# Mutating a minibinder against a bacterial DsrE family protein

The target is a bacterial DsrE family protein.

Target sequence: MKMKAILGLLLIFSVVFAQPHGRVVQTPYAKPFKVVYELFLDHPEKIRPALGWISNVIFVLTNPPYNYSPDDIHIVVVSHGRELPVFAMKNKEQYADVVERLENLSMYGVEFKVCKMAAEQIYGLSEKDFYPFVELVPSAITEIIHWQLQGYALMIPQVFEIRR

Starting binder: GDSKLDELSAELASVPDGGEENNRRFVDAGLKIVDHLMPNISPKSREFLRRAFEAMAKDPEASAALKELARNGQLTEATLWPAAVYILF

In silico complex, binder last:
């Protein structure tokens, strides 16, 4: 336990203290990357920033050093909040820009699912009211549990309004 | 190594800017590259990339960046996906 061992400890310690600011790290994310998003927003307009939580995953993983393809990124989105009517065709005029984003995400490979129970009981909507890329599922809760049992991580977008 | 990709990349880079005909030619040239690089691409993913090329054709900075990748022999599956994601998302 002589001079050389003490010097080795000092070198390791010095390397740690030579970094006076944060650094970017490249976490070795899972491949495939599997995530289920619960959309349960308290206002329909919050879907706009909530979609950013989804696209950010795709942006990160498709860019270097990850270079994932669509087949490497498994995303399911389950809607059962006040944003649910955004997925109905009758509201296209109000949400045309959002629908375009949803279509692009769906063509990339994102699966969009709507709670049939909420659609019918709260909004009076049935399967014929939704875009072709939308799947109605018996219950959002059961669906979200199912995907977690299949090894999908749960992500719940939270959208706050920042004032001042 | 891939002389067909070099030929297709040169075709894409050669499409003049501006106008509906040139935009269509840009999209067609892009899709030839897609079909070459990804012969098993699904119709849905191919349509996503087609829409991405349409959007790039109408955005001078995006089309110039894609053409630069083409000139440098850097159009690959790994560069096409982030470009398409960027322009459509």
């Amino acid at each position: 336990m002589k001079m050389k061992a003490i010097l080795g400890l000092l070198l390791i310690f010095s390397v740690v203290f030579a970094q006076p600011h944060g650094r970017v790290v490249q976490t070795p994310y899972a491949k495939p990357f599997k995530v289920v998003y619960e959309l349960f927003l308290d206002h329909p307009e919050k879907i706009r920033p909530a979609l950013g939580w989804i696209s950010n995953v795709i942006f990160v993983l498709t860019n270097p050093p990850y270079n994932y393809s669509p087949d490497d990124i498994h995303i399911v989105v389950v809607s059962h909040g006040r944003e649910l009517p955004v997925f109905a065709m009758k509201n296209k005029e109000q949400y045309a820009d959002v629908v375009e984003r949803l279509e692009n995400l769906s063509m990339y490979g994102v699966e969009f699912k709507v709670c049939k129970m909420a659609a019918e009981q709260i909004y009076g909507l049935s399967e014929k009211d939704f875009y072709p890329f939308v799947e109605l599922v018996p219950s959002a809760i059961t669906e979200i549990i199912h995907w977690q049992l299949q090894g999908y991580a749960l992500m719940i977008p939270q959208v706050f309004e920042i004032r001042r | 190594g891939d002389s067909k990709l070099d030929e297709l990349s040169a075709e894409l880079a050669s499409v003049p800017d501006g106008g509906e005909e040139n935009n269509r030619r840009f999209v067609d040239a892009g899709l030839k590259i897609v079909d070459h690089l990804m012969p098993n691409i699904s119709p849905k993913s191919r349509e996503f990339l087609r829409r991405a090329f349409e959007a790039m054709a109408k955005d001078p900075e995006a089309s110039a960046a894609l053409k630069e990748l083409a000139r440098n022999g850097q159009l690959t599956e790994a560069t096409l996906w982030p470009a398409a994601v960027y322009i459509l998302f």

All structures and binding effects here are computed predictions, not experimental measurements.

## Design 1

Q: Binder Lys44 hydrogen-bonds to target Ser106 and touches Met107; binder Phe89 contacts target Ser55, Ile58, Phe59, Asn104, Leu105 and Tyr108. With aspartate in place of Lys44 and methionine in place of Phe89, is the predicted effect on affinity positive, negative or null?

A: Essentially null, so the starting binder remains the incumbent, the best so far. Asp44 loses the hydrogen bonds, while Met89 keeps target Ser55, Ile58, Leu105 and Tyr108, suggesting that another hydrophobic side chain can serve.

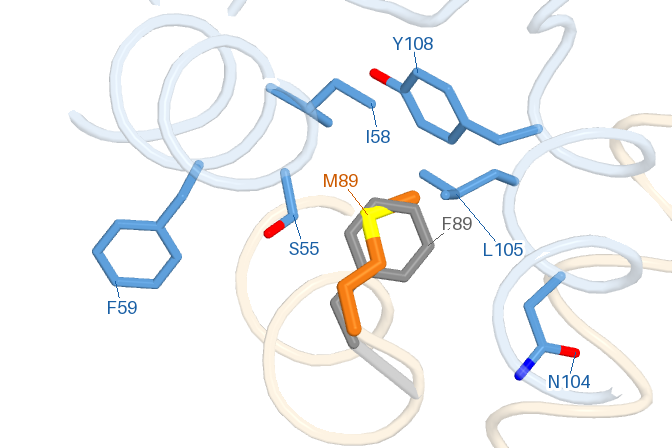
Methionine (new, orange) in place of Phe89 (old, gray), with target residues (blue) including Ile58, Leu105 and Tyr108. Dashes in these pictures mark polar contacts in a single prediction; the description keeps to bonds found in a majority of the models.

## Design 2

Q: With only tyrosine in place of Lys44, the partner of target Ser106 and Met107, is the binder expected to keep, gain or lose binding?

A: It is expected to lose binding. Tyr44 merely grazes target Met107. Aspartate also gives up the hydrogen bonds, so the bulky ring may be the problem.

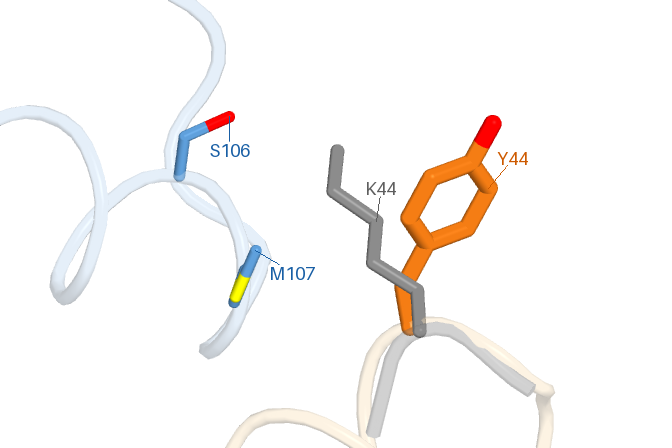
Tyrosine in place of Lys44, with target Ser106 and Met107.

## Design 3

Q: Binder Glu54 has no lasting target contact, while Phe89 covers the target's hydrophobic patch around Ile58. Do lysine in place of Glu54 and asparagine in place of Phe89 hurt predicted binding?

A: Yes, severely, and no reliable complex emerges. A polar amide probably suits that patch poorly, though neither mutation is tested alone.

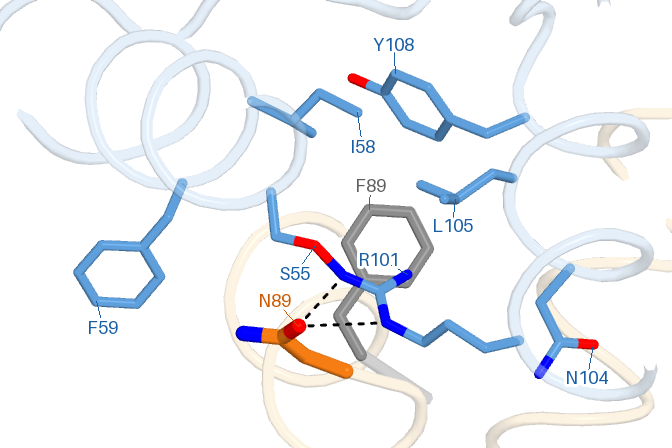
Asparagine in place of Phe89, with target residues including Ile58, Phe59 and Leu105.

## Design 4

Q: Binder Phe48, in helix 3, rests against target Asn104, Met107 and Tyr108; binder Tyr86 brushes target Phe59. Is the modelled effect of histidine in place of Phe48 and leucine in place of Tyr86 positive, negative or null?

A: Strongly negative. The binder's placement becomes uncertain. Histidine may be too polar here, but Leu86 could contribute.

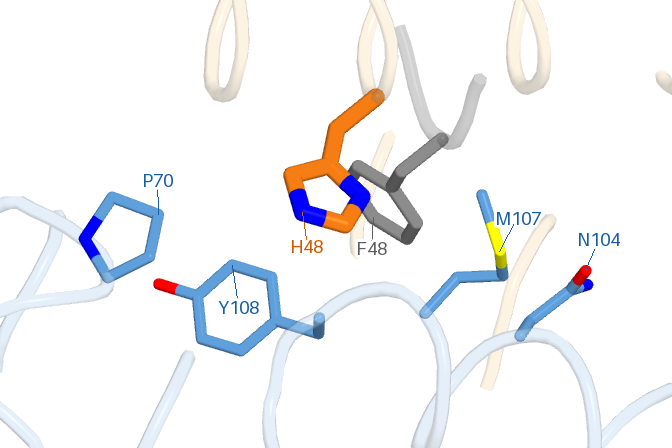
Histidine in place of Phe48, with target Pro70, Asn104, Met107 and Tyr108.

## Design 5

Q: Is serine in place of Phe48, against those same target residues, expected to keep, gain or lose binding?

A: A large loss is expected, with no dependable bound arrangement. This single mutation suggests that the ring's hydrophobic packing is central.

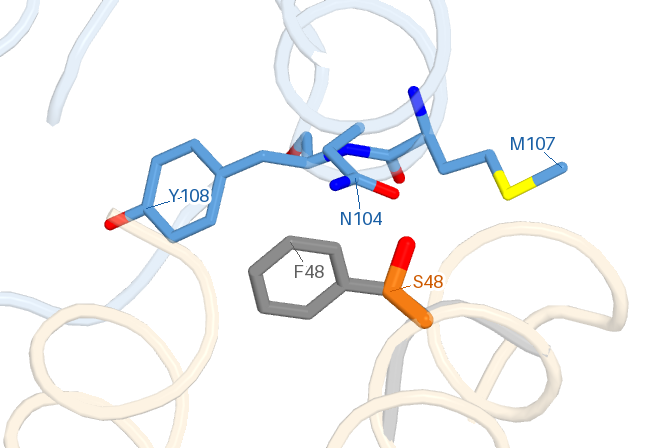
Serine in place of Phe48, overlaid on the incumbent's pose, with target Asn104, Met107 and Tyr108.

## Design 6

Q: Does valine in place of Phe89, the binder's last residue, lying on the hydrophobic patch, hurt predicted binding?

A: No, it is essentially unchanged. Val89 retains target Ser55 and Leu105 and adds a backbone hydrogen bond to target Arg101, perhaps offsetting the lost packing.

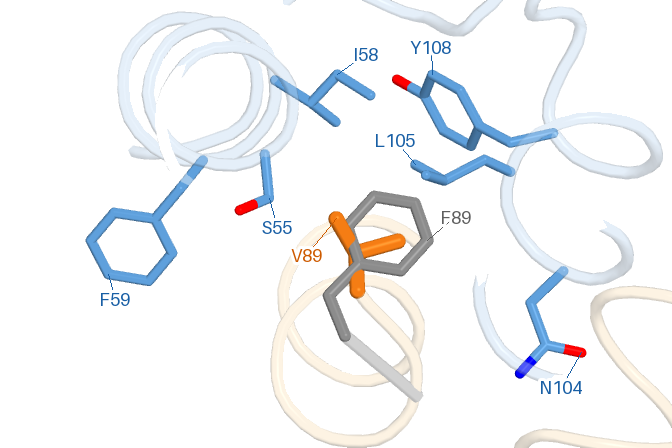
Valine in place of Phe89, with target residues including Ser55 and Leu105.

## Design 7

Q: Binder Pro82, in helix 5, leans on target Thr62. Is the computed effect of alanine in place of Pro82 positive, negative or null?

A: Positive, and this becomes the incumbent. Ala82 only skims target Thr62 and Asn63, so the benefit may come from the helix itself: alanine supplies the backbone amide hydrogen that proline lacks.

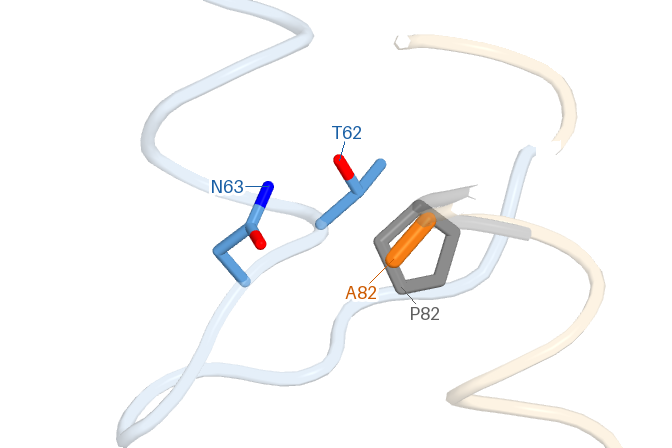
Alanine in place of Pro82, with target Thr62 and Asn63.

## Design 8

Q: Binder Leu69, in helix 4, makes no consistent target contact. Is methionine in place of Leu69 expected to keep, gain or lose binding?

A: It is expected to keep it, and the incumbent stands. Met69 also stays off the target, which fits a conservative exchange.

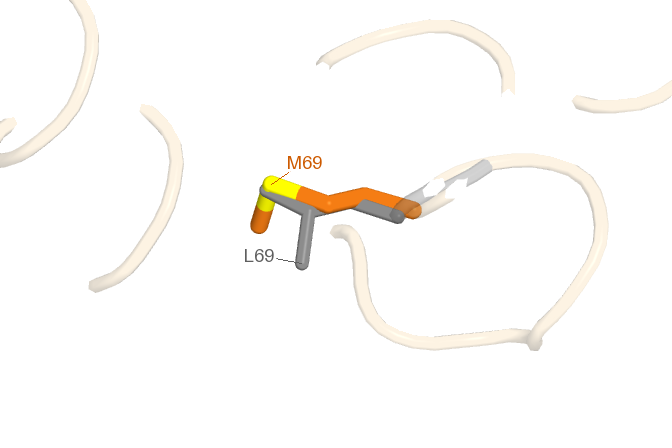
Methionine in place of Leu69, with no target residue near enough to draw.

## Design 9

Q: Binder Leu88 now grazes target Asn104, and binder Phe89 meets target Ser55, Ile58, Asn104, Leu105 and Tyr108. Do threonine in place of Leu88 and leucine in place of Phe89 hurt predicted binding?

A: Yes. Only the contact with target Ser55 disappears. Since position 89 tolerates other hydrophobic residues, threonine's weaker helix preference is a plausible but unproven cause.

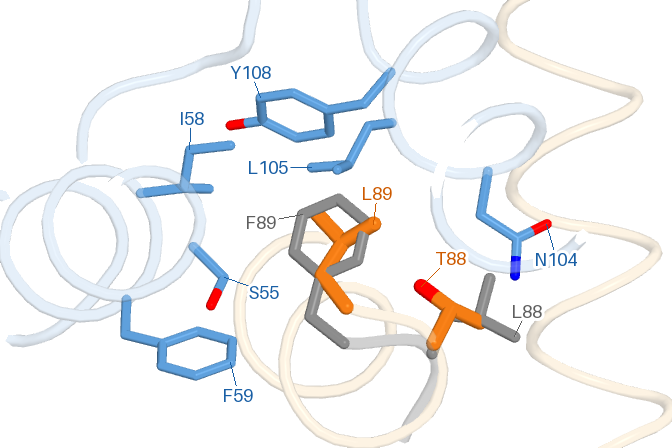
Threonine in place of Leu88 and leucine in place of Phe89, with target residues including Ser55 and Asn104.

## Design 10

Q: Binder Glu20 lies off the interface, and binder Ala78 touches target loop residue Asn67. Is the predicted effect of aspartate in place of Glu20 and proline in place of Ala78 positive, negative or null?

A: About null, and neither is kept. Asp20 stays off the target, and Pro78 preserves the loop contact.

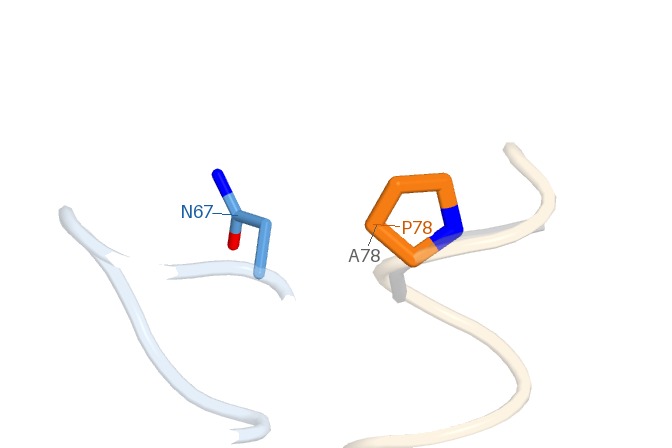
Proline in place of Ala78, with target Asn67.

## Design 11

Q: Binder Phe48 contacts target Met107 and Tyr108; binder Val85 nestles among target Ile58, Phe59 and Tyr108. With serine in place of Phe48 and glutamate in place of Val85, is binding expected to hold, rise or fall?

A: It is expected to fall sharply, leaving no trustworthy pose. Burying a charge is probably costly, but Ser48 alone could explain the result.

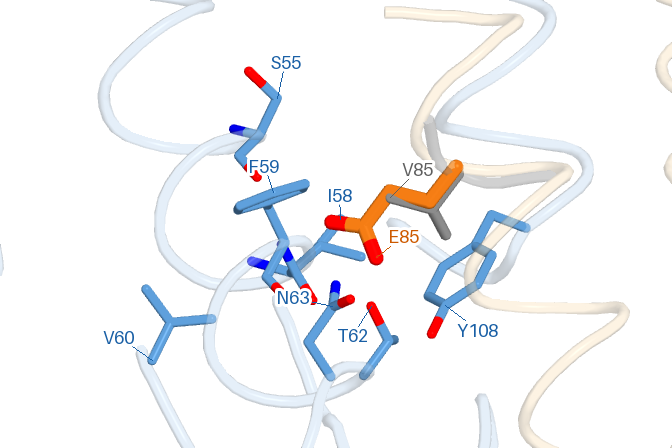
Glutamate in place of Val85, overlaid on the incumbent's pose, with target residues including Ile58, Phe59 and Tyr108.

## Design 12

Q: In the Ala82 incumbent, Lys44 touches only target Met107. Does tyrosine in place of Lys44 hurt predicted binding here?

A: Yes, again. Tyr44 still lies against target Met107, so the contacts do not explain the loss.

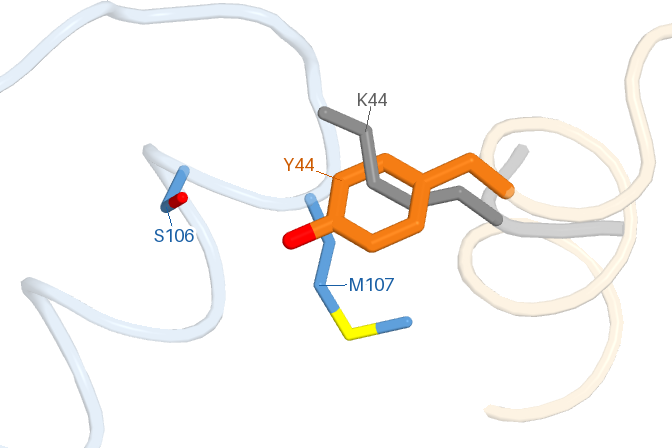
Tyrosine in place of Lys44, with target Ser106 and Met107.

## Design 13

Q: Binder Phe48 and Phe89 both touch target Tyr108 and nearby residues. Is the modelled effect of tyrosine in place of Phe48 and methionine in place of Phe89 positive, negative or null?

A: Strongly negative, although contacts change little: Tyr48 gains target Asn104 and Met89 loses it. Methionine is tolerated in design 1, so suspicion falls on tyrosine's hydroxyl, which may be costly to bury.

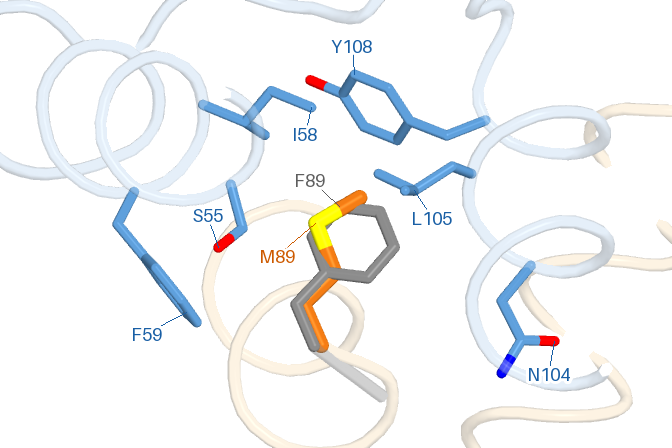
Methionine in place of Phe89, with target residues including Asn104 and Tyr108.

## Design 14

Q: Is isoleucine in place of Val85, which meets target Ile58, Phe59 and Tyr108, expected to keep, gain or lose binding?

A: A large loss is expected. Ile85 keeps those partners and adds target Thr62, but its extra carbon may crowd a snug site.

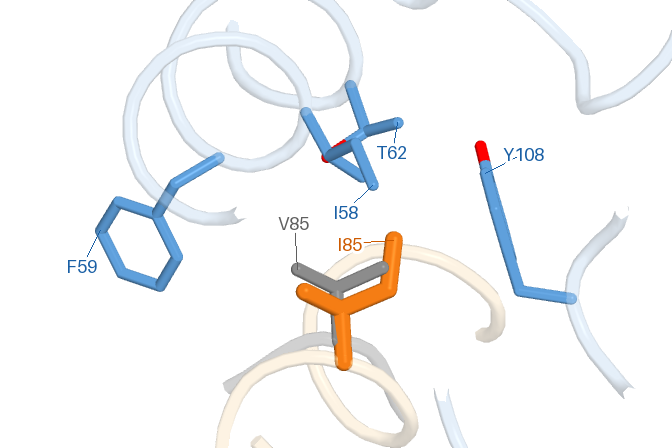
Isoleucine in place of Val85, with target Ile58, Phe59, Thr62 and Tyr108.

## Design 15

Q: Does glycine in place of Leu88, which lightly touches target Asn104, hurt predicted binding?

A: Yes, greatly, and the binder cannot be placed with confidence. Flexible glycine may fray the end of helix 5, unsettling binder Val85 and Phe89.

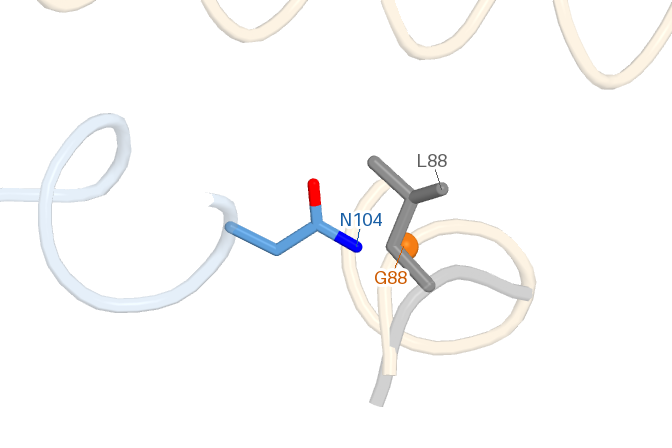
Glycine in place of Leu88, with target Asn104.

## Design 16

Q: Binder Phe48 sits against target Met107 and Tyr108; binder Ala82 skims target Thr62 and Asn63. Is the computed effect of valine in place of Phe48 and serine in place of Ala82 positive, negative or null?

A: Strongly negative, with no convincing complex. Losing the ring is the likely cause, as in design 5, though Ser82 may add to it.

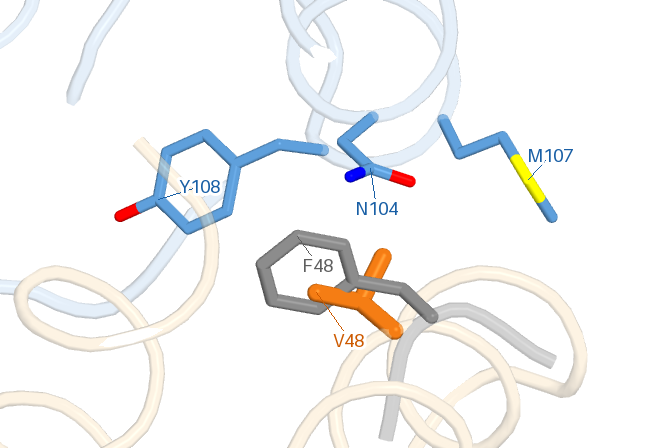
Valine in place of Phe48, with target Asn104, Met107 and Tyr108.

## Design 17

Q: Neither Ser45, in helix 3, nor Leu69 steadily touches the target. With lysine in place of Ser45 and methionine in place of Leu69, is the binder expected to keep, gain or lose binding?

A: It is expected to gain binding, and both mutations enter the incumbent. Lys45 reaches target Pro70 and forms a salt bridge with target Asp71. Met69 stays off the target and is neutral alone in design 8, so lysine probably earns the credit.

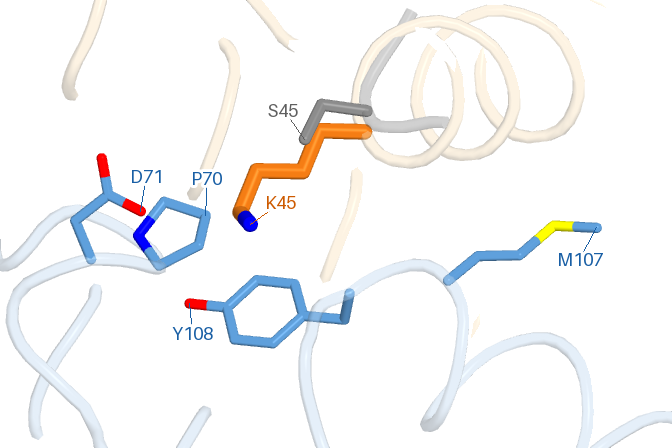
Lysine in place of Ser45, with target Pro70, Asp71, Met107 and Tyr108.

## Design 18

Q: Binder Arg51 forms a salt bridge with target Glu103, hydrogen-bonds to target Asn104 and touches target Met107. Does glutamate in place of Arg51 hurt predicted binding?

A: Yes. Glu51 keeps only the contact with target Met107, and its negative charge probably repels target Glu103.

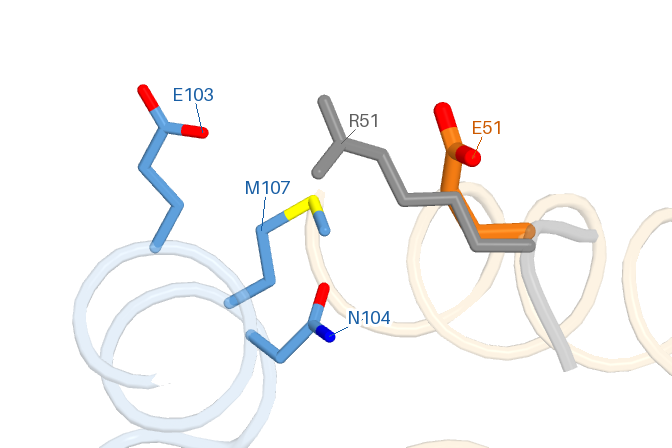
Glutamate in place of Arg51, with target Glu103, Asn104 and Met107.

## What the predictions favor

The best overall is design 17, which carries Lys45, Met69 and Ala82. It is predicted to be far better than the starting binder, with a confidently modelled interface.

Final binder: GDSKLDELSAELASVPDGGEENNRRFVDAGLKIVDHLMPNISPKKREFLRRAFEAMAKDPEASAALKEMARNGQLTEATLWAAAVYILF

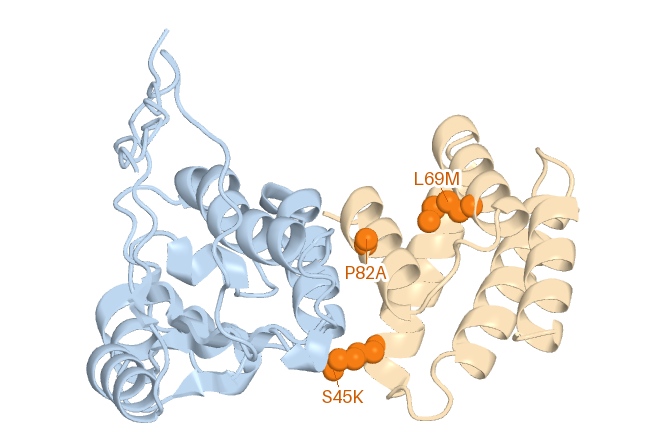
The final complex, with the target pale blue, the binder pale orange and the mutated side chains as orange spheres.

The predictions favor a closely fitted hydrophobic center built from binder helices 3 and 5. Position 48 wants phenylalanine against target Met107 and Tyr108, and position 85 wants valine against target Ile58, Phe59 and Tyr108. Position 89 is more forgiving, accepting methionine or valine in the starting binder.

Around that center, they favor positive charges facing the target's acids: Lys45 for target Asp71 and Arg51 for target Glu103. Helix-friendly Ala82 and Leu88 are also preferred, despite little contact.

They argue against replacing Phe48, enlarging Val85, and placing tyrosine at 44, glutamate at 51 or glycine at 88. Polar residues at 85 and 89 also look unfavorable, though that evidence comes only from paired mutations.